Scientist: I have a target and a starting antibody Fv, and I'd like to know which mutations improve the fit. The target is the Activator of Hsp90 ATPase homologue 1/2-like C-terminal domain-containing protein from Actinomycetes, possibly one domain of it.
Target: MAGQLRVHEDGRFAVRFERRLTHPAAKVWRALTETGLLREWFVDILDYDRSRLDFTPGAALRFAAEGMPDGEGTVVRCDPPRLLEYTWDGETLRWELHPDGAGCLLVFTNIVGDEDTAVAVKAGWAAGLDRLEDVLAADR
Starting Fv, HC then LC: VH: EVQLVESGGGLVQPGGSLRLSCAASEFDFDKYFMSWVRQAPGKGLEWVSVIGTDIARRYADSVKGRFTISRDSSKNTLYLQMNSLRAEDTAVYYCARMDVDTGFDYWGQGTLVTVSS VL: DIQMTQPPSPLFASVGDRVTITCRASQSIKNPHAWYQQKPGKAPKLLIYKASNLYSGVPSRFSGSGSETEFTLTISSLQPDDFATYYCQQISPSSITFGQGTKVEIK

Here is the predicted structure of the unmutated complex.
């Protein structure tokens, strides 16, 4: 539920979440990668019509929101339905899905530049993952 | 009425670090973007950073990699962690609330940061 | 980056004058455009948002107009309280930027 803080190998900070989901990895993968589903649970201030969230390996990402300049990122790795890793400015987001019976184990890791940021994003990601579970439960 | 009170400014040597705080009250902190804007002595306004209602954050090019904006909803407080400080970072730092429709509608009184040998 | 230019400064005026302050963007702006007033030793105050909307509590002698690259702030009849520095501001995909300011001084 709450994120676990760790010092990353390169001196940055990692916040790690684990969620045991009752949905197959393929279903969860769609919720992590399709803009139409991301708009229902992901970062709620994003303008999903202006953002570019195409998770093709090596693709450029755009994280647009009203009231601030756009964020940028790059897809580092995309191995459907098991691993999605991309950057958002100087930070990394890594999503892992491990099959587990009829469901899967979701492991999410956010790597950030300092401890204050790591502490600050824990609640936001915990709430976002709660919304993800709600979207999955709604059978959409 | 909305209150924004900055603190944590002071004198620091080049290469040093400083953490600014902005205590917010009299509004729903979680529903507004928050920003830092600075003003060097005798100069104009320069945007430093903005943080959204959740995790989204942006930085001016001049501070990227050195400054980190964060917020703590449980304390209604905005932070700016400033590392690797330079003489050109000397300024009054303002905390500002941002409404996405109207812009920076409330500002604190500012806190002075002086970076000097 | 979009540059916001405010010439000239200082702008000398007398009480009762109609004062127009210009702001030019280096590229066309579709994002919110705002004007702020600042007096010495004080924080800025929002005057105009979305180029032409008067912020709550701001006297009606202030107005804003413009779009794309050209924006103006107008004070229809300058009052003693209006001697201050005025900043325009924009938000773009790359940055948030302010003009360098226009100081309105007594003639």
């Amino acid at each position: 539920m709450a994120g676990q803080l760790r010092v990353h190998e390169d001196g940055r900070f990692a916040v790690r979440f684990e969620r045991r989901l009752t949905h197959p990895a393929a279903k969860v993968w769609r919720a992590l990668t399709e803009t139409g589903l991301l708009r229902e649970w992901f970062v709620d201030i994003l303008d999903y019509d202006r953002s570019r969230l195409d998770f093709t390996p090596g693709a450029a990402l755009r994280f647009a929101a009203e009231g601030m300049p756009d964020g940028e990122g790059t897809v580092v790795r995309c191995d459907p339905p098991r691993l999605l890793e991309y950057t958002w400015d100087g930070e990394t987001l890594r999503w892992e899905l491990h099959p587990d019976g009829a469901g899967c184990l979701l492991v999410f890791t956010n790597i950030v530049g300092d401890e204050d940021t790591a502490v600050a994003v824990k609640a936001g990601w915990a709430a976002g993952l709660d919304r993800l579970e709600d979207v999955l439960a709604a059978d959409r | 009425e909305v209150q924004l009170v900055e603190s944590g400014g002071g004198l620091v040597q080049p290469g040093g670090s400083l953490r600014l705080s902005c205590a917010a009250s009299e509004f729903d902190f979680d529903k507004y973007f928050m920003s830092w804007v600075r003003q060097a002595p005798g100069k104009g306004l320069e945007w430093v950073s903005v943080i959204g209602t959740d995790i989204a954050r942006r930085y001016a090019d001049s501070v990227k990699g050195r400054f980190t904006i964060s917020r703590d909803s449980s304390k209604n407080t905005l932070y700016l962690q400033m590392n690797s400080l330079r003489a050109e970072d000397t300024a009054v730092y303002y905390c500002a609330r941002m409404d996405v429709d109207t812009g920076f509608d409330y500002w604190g009184q500012g806190t002075l940061v002086t970076v000097s040998s | 980056d979009i540059q916001m230019t405010q010439p000239p400064s200082p702008l000398f005026a007398s009480v009762g004058d109609r004062v127009t302050i210009t702001c030019r963007a280096s590229q066309s702006i579709k994002n919110p455009h705002a004007w702020y007033q600042q007096k010495p030793g004080k924080a800025p105050k929002l005057l105009i948002y979305k180029a032409s909307n008067l912020y709550s509590g701001v006297p009606s002698r202030f107005s804003g107009s413009g779009s794309e690259t050209e924006f103006t702030l107008t004070i229809s009849s300058l009052q003693p309280d209006d001697f201050a520095t005025y900043y325009c501001q924009q938000i773009s995909p790359s940055s948030i930027t302010f003009g360098q300011g226009t100081k309105v001084e007594i003639k």
How does the starting design sit?

Colleague: Everything here, structures and outcomes alike, is computed; no assay stands behind it. Numbering runs sequentially along each chain, and binder residues carry HC or LC. In the model, HC Phe33 and LC Ile91 pack on target Gly67 and Met68, and LC Ile96 on target Pro69. HC Ile55 packs on target Val43, Val121 and Trp125. HC Arg57 and HC Arg58 form salt bridges with target Glu91 and Asp89. HC Asp54 pairs with target Arg131 but also sits near the like charge of target Asp44.

Scientist: Start in CDR-L3. What does the mutation LC isoleucine 91 to tyrosine do?

Colleague: Computed binding goes down a long way, so the starting design stays the incumbent. LC Ile91 packs on target Gly67 and Met68; LC Tyr91 can't be placed with confidence. Tyrosine is bulkier and more polar, which probably suits this spot poorly.

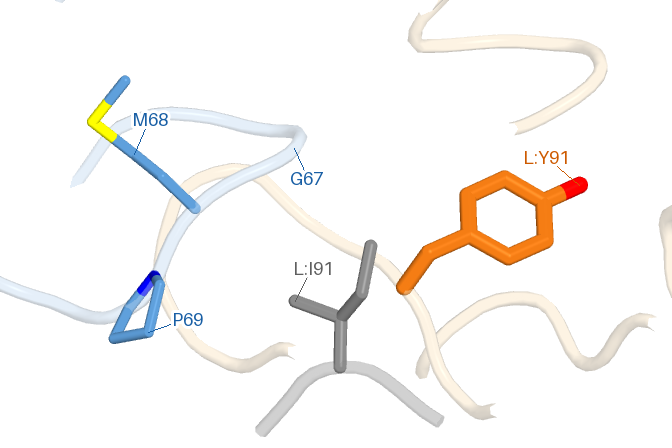
LC isoleucine 91 (gray) to tyrosine (orange), laid onto the earlier design's pose, with target Gly67, Met68 and Pro69 in blue. Throughout, dashed lines are the polar contacts of just the one model drawn; only those that persist from model to model count as bonds in the text.

Scientist: Next, a candidate with two HC mutations: phenylalanine 33 to proline in CDR-H1 and alanine 56 to leucine in CDR-H2.

Colleague: It scores level with the incumbent, which stays. HC Phe33 packs on target Ile45, Gly67 and Met68, and HC Pro33 holds no steady contact. HC Ala56 touches target Ile45 and Met68, while the larger HC Leu56 also reaches target Leu46 and Trp88. The leucine's extra packing may make up for the lost phenylalanine, but the pair doesn't separate the two effects.

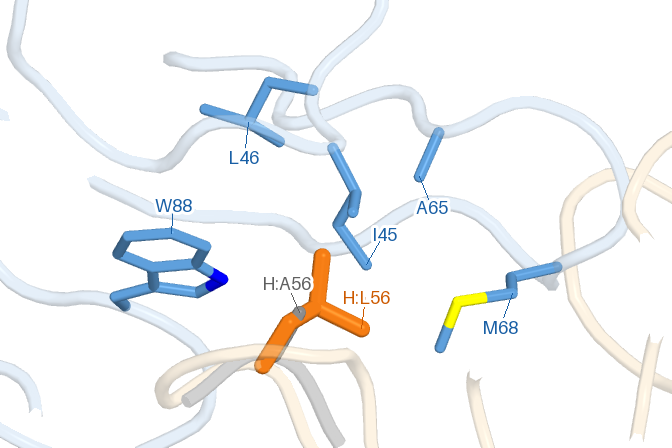
HC alanine 56 to leucine, with target Ile45, Leu46, Ala65, Met68 and Trp88.

Scientist: Another pair: HC isoleucine 55 to serine in CDR-H2, with LC serine 92 to threonine in CDR-L3?

Colleague: This candidate scores far below the incumbent and is dropped. HC Ile55 packs on target Val43, Val121 and Trp125, whereas LC Ser92 only grazes target Pro69. Neither replacement is placed reliably. Putting a small polar serine where a greasy side chain was buried is the likelier problem, though the two mutations aren't tested apart.

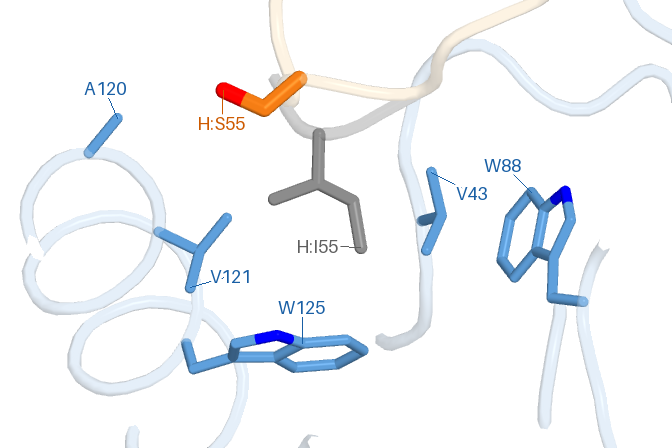
HC isoleucine 55 to serine, with target Val43, Trp88, Ala120, Val121 and Trp125.

Scientist: One position earlier in CDR-H2, what about HC aspartate 54 to phenylalanine?

Colleague: It's favored by the calculation and becomes the new incumbent. The aspartate's salt bridge with target Arg131 goes, and so does its like-charge proximity to target Asp44. HC Phe54 packs instead on target Val43, Val121, Gly124 and Trp125, and HC Ile55 gains target Trp88. HC Arg58 loses two hydrogen bonds to the target backbone, at Phe63 and Pro69. An apolar ring probably suits this greasy patch better than a charge does.

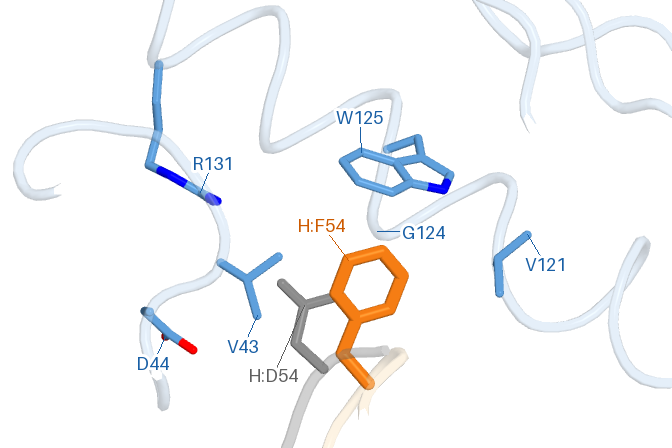
HC aspartate 54 to phenylalanine, with target Val43, Asp44, Val121, Gly124, Trp125 and Arg131.

Scientist: With HC Phe54 carried forward, consider HC arginine 57 to threonine, also in CDR-H2.

Colleague: Computed binding hardly moves, and the incumbent stays. HC Arg57 has a salt bridge with target Glu91 and both packs on and hydrogen-bonds to target Thr117. HC Thr57 gives all of that up and merely grazes target Asp89. Perhaps the salt bridge earns little because both charges must shed water to form it.

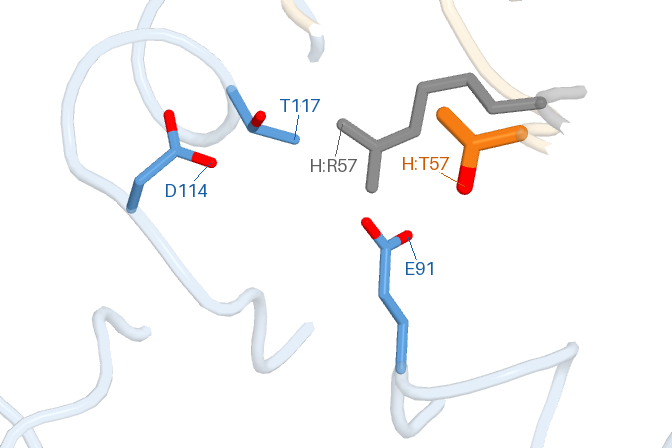
HC arginine 57 to threonine, with target Glu91, Asp114 and Thr117.

Scientist: Back to CDR-L3: LC proline 93 to aspartate?

Colleague: Computed binding goes up, and this candidate is the new incumbent, holding HC Phe54 and LC Asp93. The contacts don't explain the gain. The backbone-to-backbone hydrogen bond with target Asp70 is kept, but the proline's packing there is lost, and the new aspartate sits near that residue's like charge, which ought to count against it.

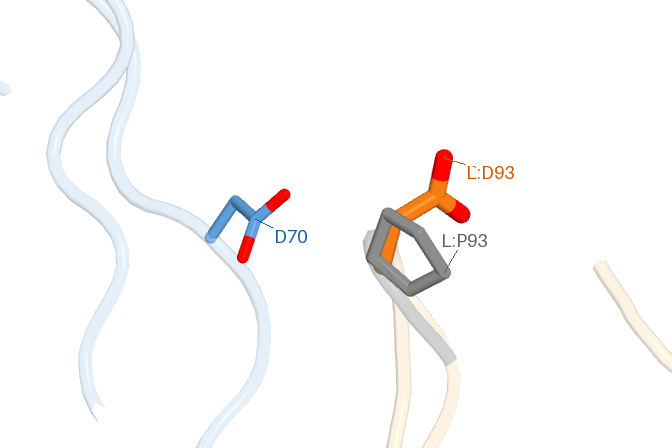
LC proline 93 to aspartate, with target Asp70.

Scientist: HC 56 again, this time alanine to tryptophan on its own.

Colleague: It scores below the incumbent, so alanine stays. HC Ala56 packs on target Met68 and Trp88. HC Trp56 trades Trp88 for target Ile45, Ala65 and Pro69 while keeping Met68. Its neighbors pay: HC Phe33 loses target Gly67, HC Val50 loses Met68 and HC Phe54 loses Val43. The tryptophan is probably big enough to push the surrounding contacts out of register.

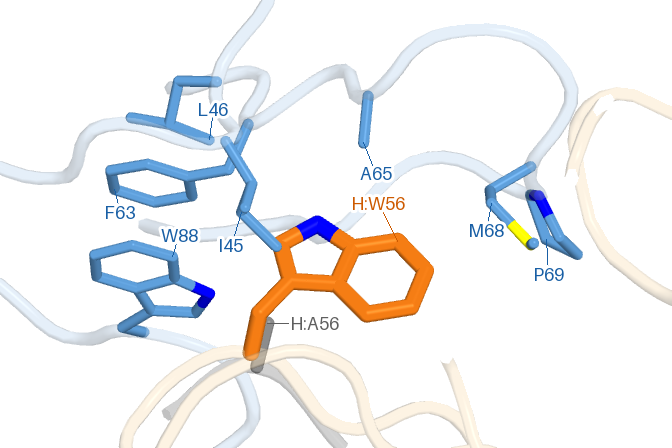
HC alanine 56 to tryptophan, with target Ile45, Leu46, Phe63, Ala65, Met68, Pro69 and Trp88.

Scientist: And a gentler change next door, HC isoleucine 55 to leucine?

Colleague: The calculation disfavors it, and the incumbent holds. HC Ile55 packs on target Val43, Trp88 and Trp125; HC Leu55 keeps both tryptophans but loses Val43. HC Phe33 also drops target Gly67. The two side chains are equally greasy, so the difference probably lies in shape.

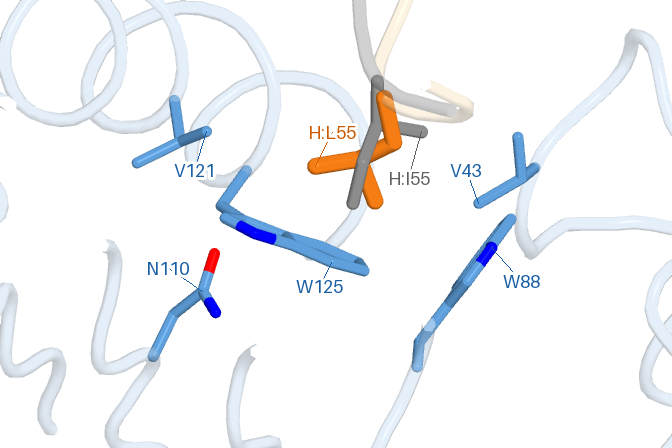
HC isoleucine 55 to leucine, with target Val43, Trp88, Asn110, Val121 and Trp125.

Scientist: What does LC serine 92 to tyrosine do in CDR-L3?

Colleague: Computed binding drops far below the incumbent's, so the mutation is rejected. LC Ser92 only brushes target Pro69, and LC Tyr92 finds no steady contact at all. Meanwhile HC Phe33 and HC Val100 lose target Gly67, and LC Ile91 loses target Met68. The likely cause is bulk that gains nothing itself and disturbs its neighbors.

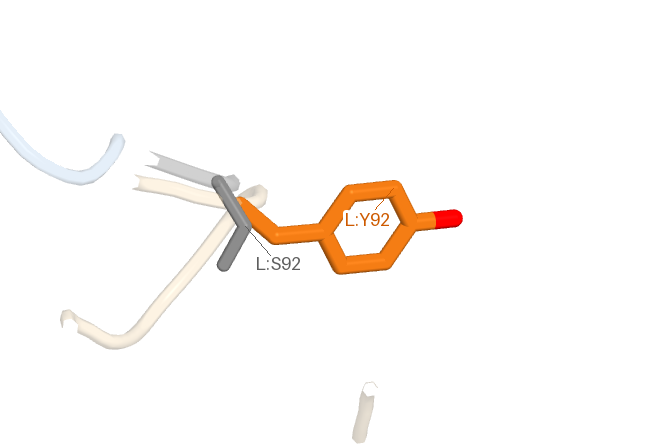
LC serine 92 to tyrosine, with no target residue close enough to be drawn.

Scientist: Return to HC 54, then: phenylalanine to valine?

Colleague: Far worse in the calculation; HC Phe54 stays. The phenylalanine packs on target Val43, Val121, Gly124 and Trp125, while the valine has no dependable placement. Valine is greasy too, so it is probably just too small to fill the space.

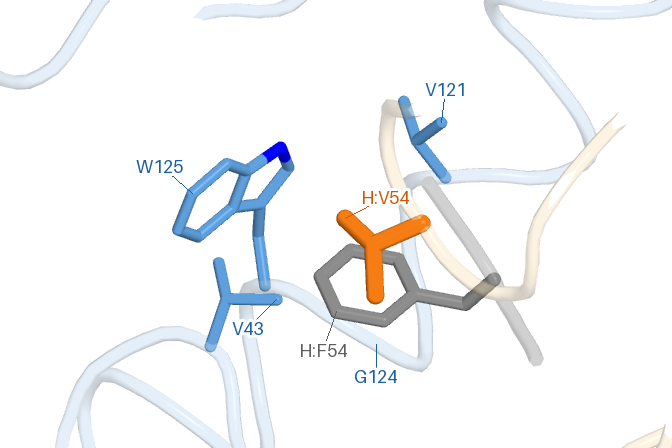
HC phenylalanine 54 to valine, with target Val43, Val121, Gly124 and Trp125.

Scientist: In CDR-H1, how does HC phenylalanine 33 to tryptophan fare?

Colleague: It scores far below the incumbent, which is unchanged. HC Phe33 packs on target Ile45, Gly67 and Met68, and HC Trp33 can't be positioned with confidence. Both are aromatic, so the extra size is the likely fault.

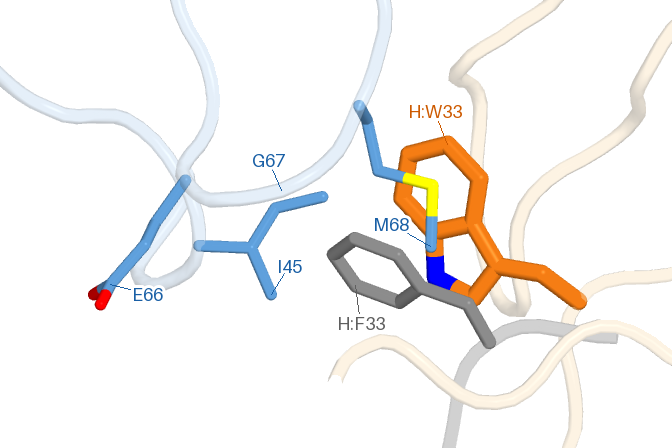
HC phenylalanine 33 to tryptophan, with target Ile45, Glu66, Gly67 and Met68.

Scientist: At the end of that light-chain loop, LC isoleucine 96 to tyrosine?

Colleague: Computed binding goes down, and the isoleucine stays. On its own contacts the tyrosine looks good: it keeps the packing on target Pro69 and adds a hydrogen bond to the backbone of target Gly67. HC Ile55 even gains target Val121. But HC Phe33 loses Gly67 and HC Val100 loses target Glu66, so the bulkier ring may cost more nearby than it brings.

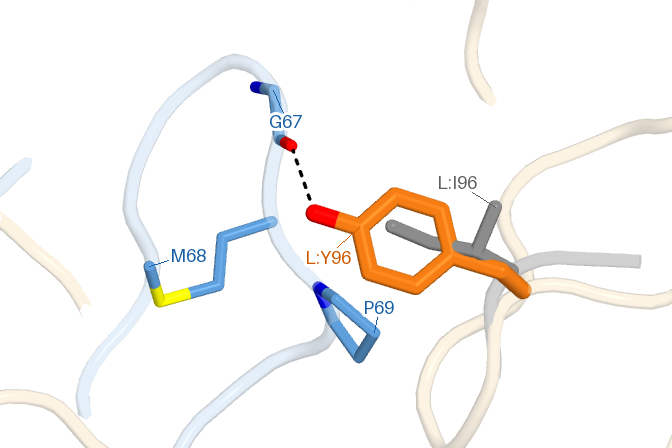
LC isoleucine 96 to tyrosine, with target Gly67, Met68 and Pro69.

Scientist: A CDR-H2 pair now: HC isoleucine 51 to tryptophan with HC phenylalanine 54 to leucine.

Colleague: The calculation strongly disfavors this candidate, and neither mutation is kept. HC Ile51 only grazes target Met68, while HC Phe54 packs on target Val43, Val121, Gly124 and Trp125. Neither new side chain is placed with confidence. Losing the aromatic ring at 54 may be part of it, but the tryptophan could be as much to blame.

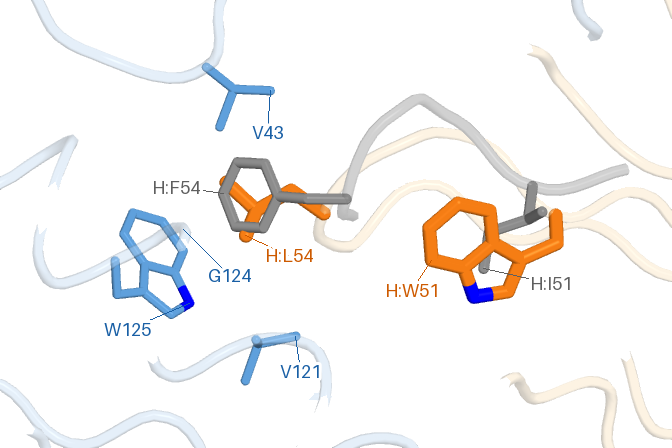
HC phenylalanine 54 to leucine and HC isoleucine 51 to tryptophan, with target Val43, Val121, Gly124 and Trp125.

Scientist: HC phenylalanine 33 to threonine, alone?

Colleague: It scores below the incumbent and isn't carried forward. Of the phenylalanine's contacts with target Ile45, Gly67 and Met68, the threonine keeps only Met68, and HC Val100 also lets go of Gly67. A smaller, more polar side chain probably leaves this greasy contact underfilled.

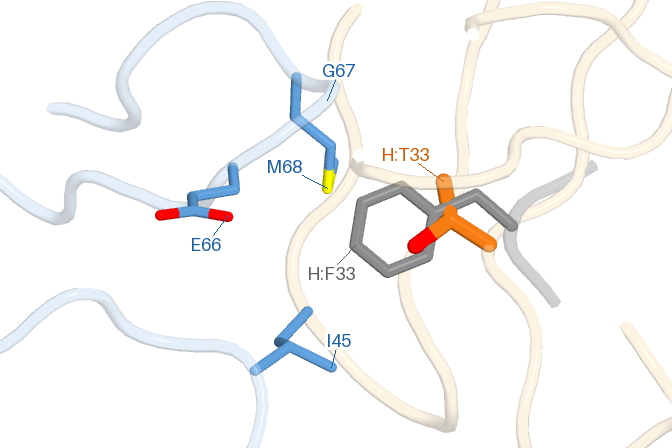
HC phenylalanine 33 to threonine, with target Ile45, Glu66, Gly67 and Met68.

Scientist: And HC phenylalanine 54 to tyrosine, which keeps the ring?

Colleague: Computed binding falls a long way, so phenylalanine remains. HC Tyr54 packs only on target Gly124, losing Val43, Val121 and Trp125. The two differ by one hydroxyl, so a polar group is probably unwelcome in this patch.

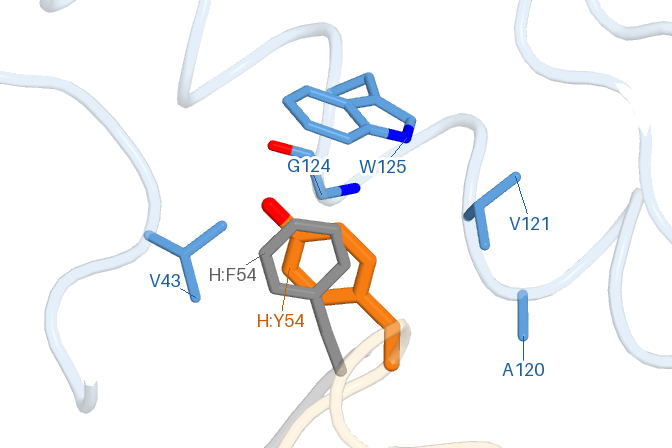
HC phenylalanine 54 to tyrosine, with target Val43, Ala120, Val121, Gly124 and Trp125.

Scientist: Next, a candidate spanning both chains: HC arginine 58 to glutamine in CDR-H2 and LC serine 94 to threonine in CDR-L3.

Colleague: It scores above the incumbent and replaces it, with both mutations carried forward. HC Arg58 has a salt bridge with target Asp89, a hydrogen bond to the backbone of target Asp70, and packing on Pro69, Asp70 and Gly71. HC Gln58 keeps the backbone bond and the Pro69 packing, and swaps the salt bridge for a hydrogen bond to Asp89. LC residue 94 grazes target Pro69 either way, and HC Phe54 loses Val43. On balance the contacts shrink, so they don't explain the gain, nor can it be assigned to one mutation.

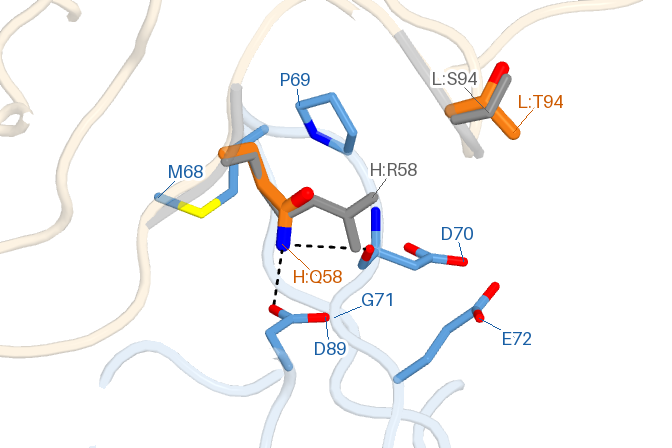
HC arginine 58 to glutamine and LC serine 94 to threonine, with target Met68, Pro69, Asp70, Gly71, Glu72 and Asp89.

Scientist: On that background, HC phenylalanine 33 to valine together with HC isoleucine 55 to tryptophan?

Colleague: Far below the incumbent, which stands. HC Val33 only skims target Glu66 and Gly67, losing the phenylalanine's packing on Ile45, Gly67 and Met68. HC Trp55 gives up target Val43 but keeps Trp88 and Trp125, and adds Glu91, Leu93 and Val121. More contacts at 55 don't rescue the candidate; the shrunken side chain at 33 may weigh against it, though the pair leaves that open.

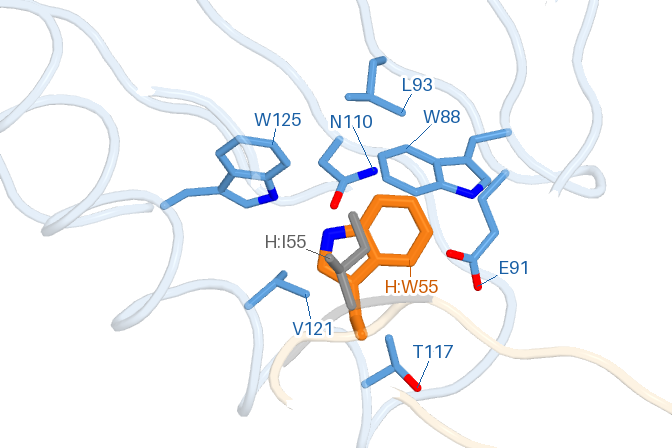
HC isoleucine 55 to tryptophan, with target Trp88, Glu91, Leu93, Asn110, Thr117, Val121 and Trp125.

Scientist: So which design comes out on top?

Colleague: The incumbent at this point, with HC Phe54, HC Gln58, LC Asp93 and LC Thr94. It scores far above the starting design, and its interface is modelled with confidence.
Final Fv, HC then LC: VH: EVQLVESGGGLVQPGGSLRLSCAASEFDFDKYFMSWVRQAPGKGLEWVSVIGTFIARQYADSVKGRFTISRDSSKNTLYLQMNSLRAEDTAVYYCARMDVDTGFDYWGQGTLVTVSS VL: DIQMTQPPSPLFASVGDRVTITCRASQSIKNPHAWYQQKPGKAPKLLIYKASNLYSGVPSRFSGSGSETEFTLTISSLQPDDFATYYCQQISDTSITFGQGTKVEIK

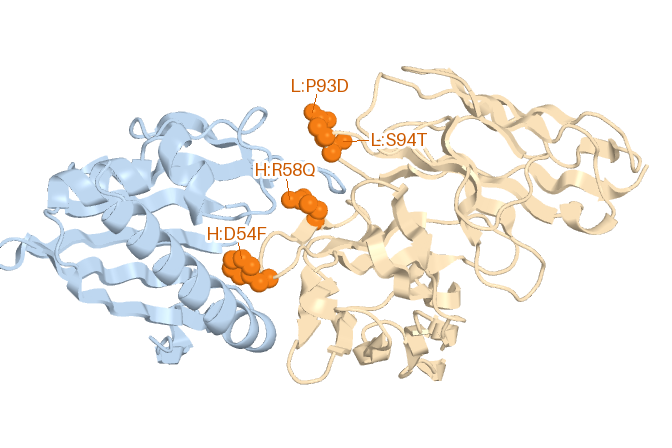
The whole final complex, target pale blue and binder pale orange, with the side chains that differ from the start as orange spheres.

Scientist: What does this target want from a binder?

Colleague: The predictions favor a snug, greasy core. HC 54 wants phenylalanine against target Val121, Gly124 and Trp125: valine and tyrosine each score far lower, and leucine fails in a pair. HC 55 wants isoleucine. Leucine is worse alone, and serine and tryptophan both sit in pairs that do badly. HC 33 is best as phenylalanine, since threonine is too little and tryptophan too much; proline breaks even only alongside HC Leu56.

HC 56 suits a small side chain. Leucine may be tolerated, but tryptophan is not favored. In CDR-L3, isoleucine at 91 and 96 beats tyrosine against target Gly67, Met68 and Pro69, and LC 92 should stay small, as tyrosine there is heavily penalized.

The polar rim is harder to read. HC Arg57 can give way to threonine at little computed cost, despite its salt bridge. HC Gln58 arrives with LC Thr94, so the credit is shared, and LC Asp93 helps for reasons the contacts don't show.

What to avoid, then, is extra bulk at tightly packed positions, polar groups facing the patch around target Val121 and Trp125, and judging a mutation by its own new contacts alone. Several candidates here gain contacts at the mutated residue and still score lower, often as neighboring contacts disappear.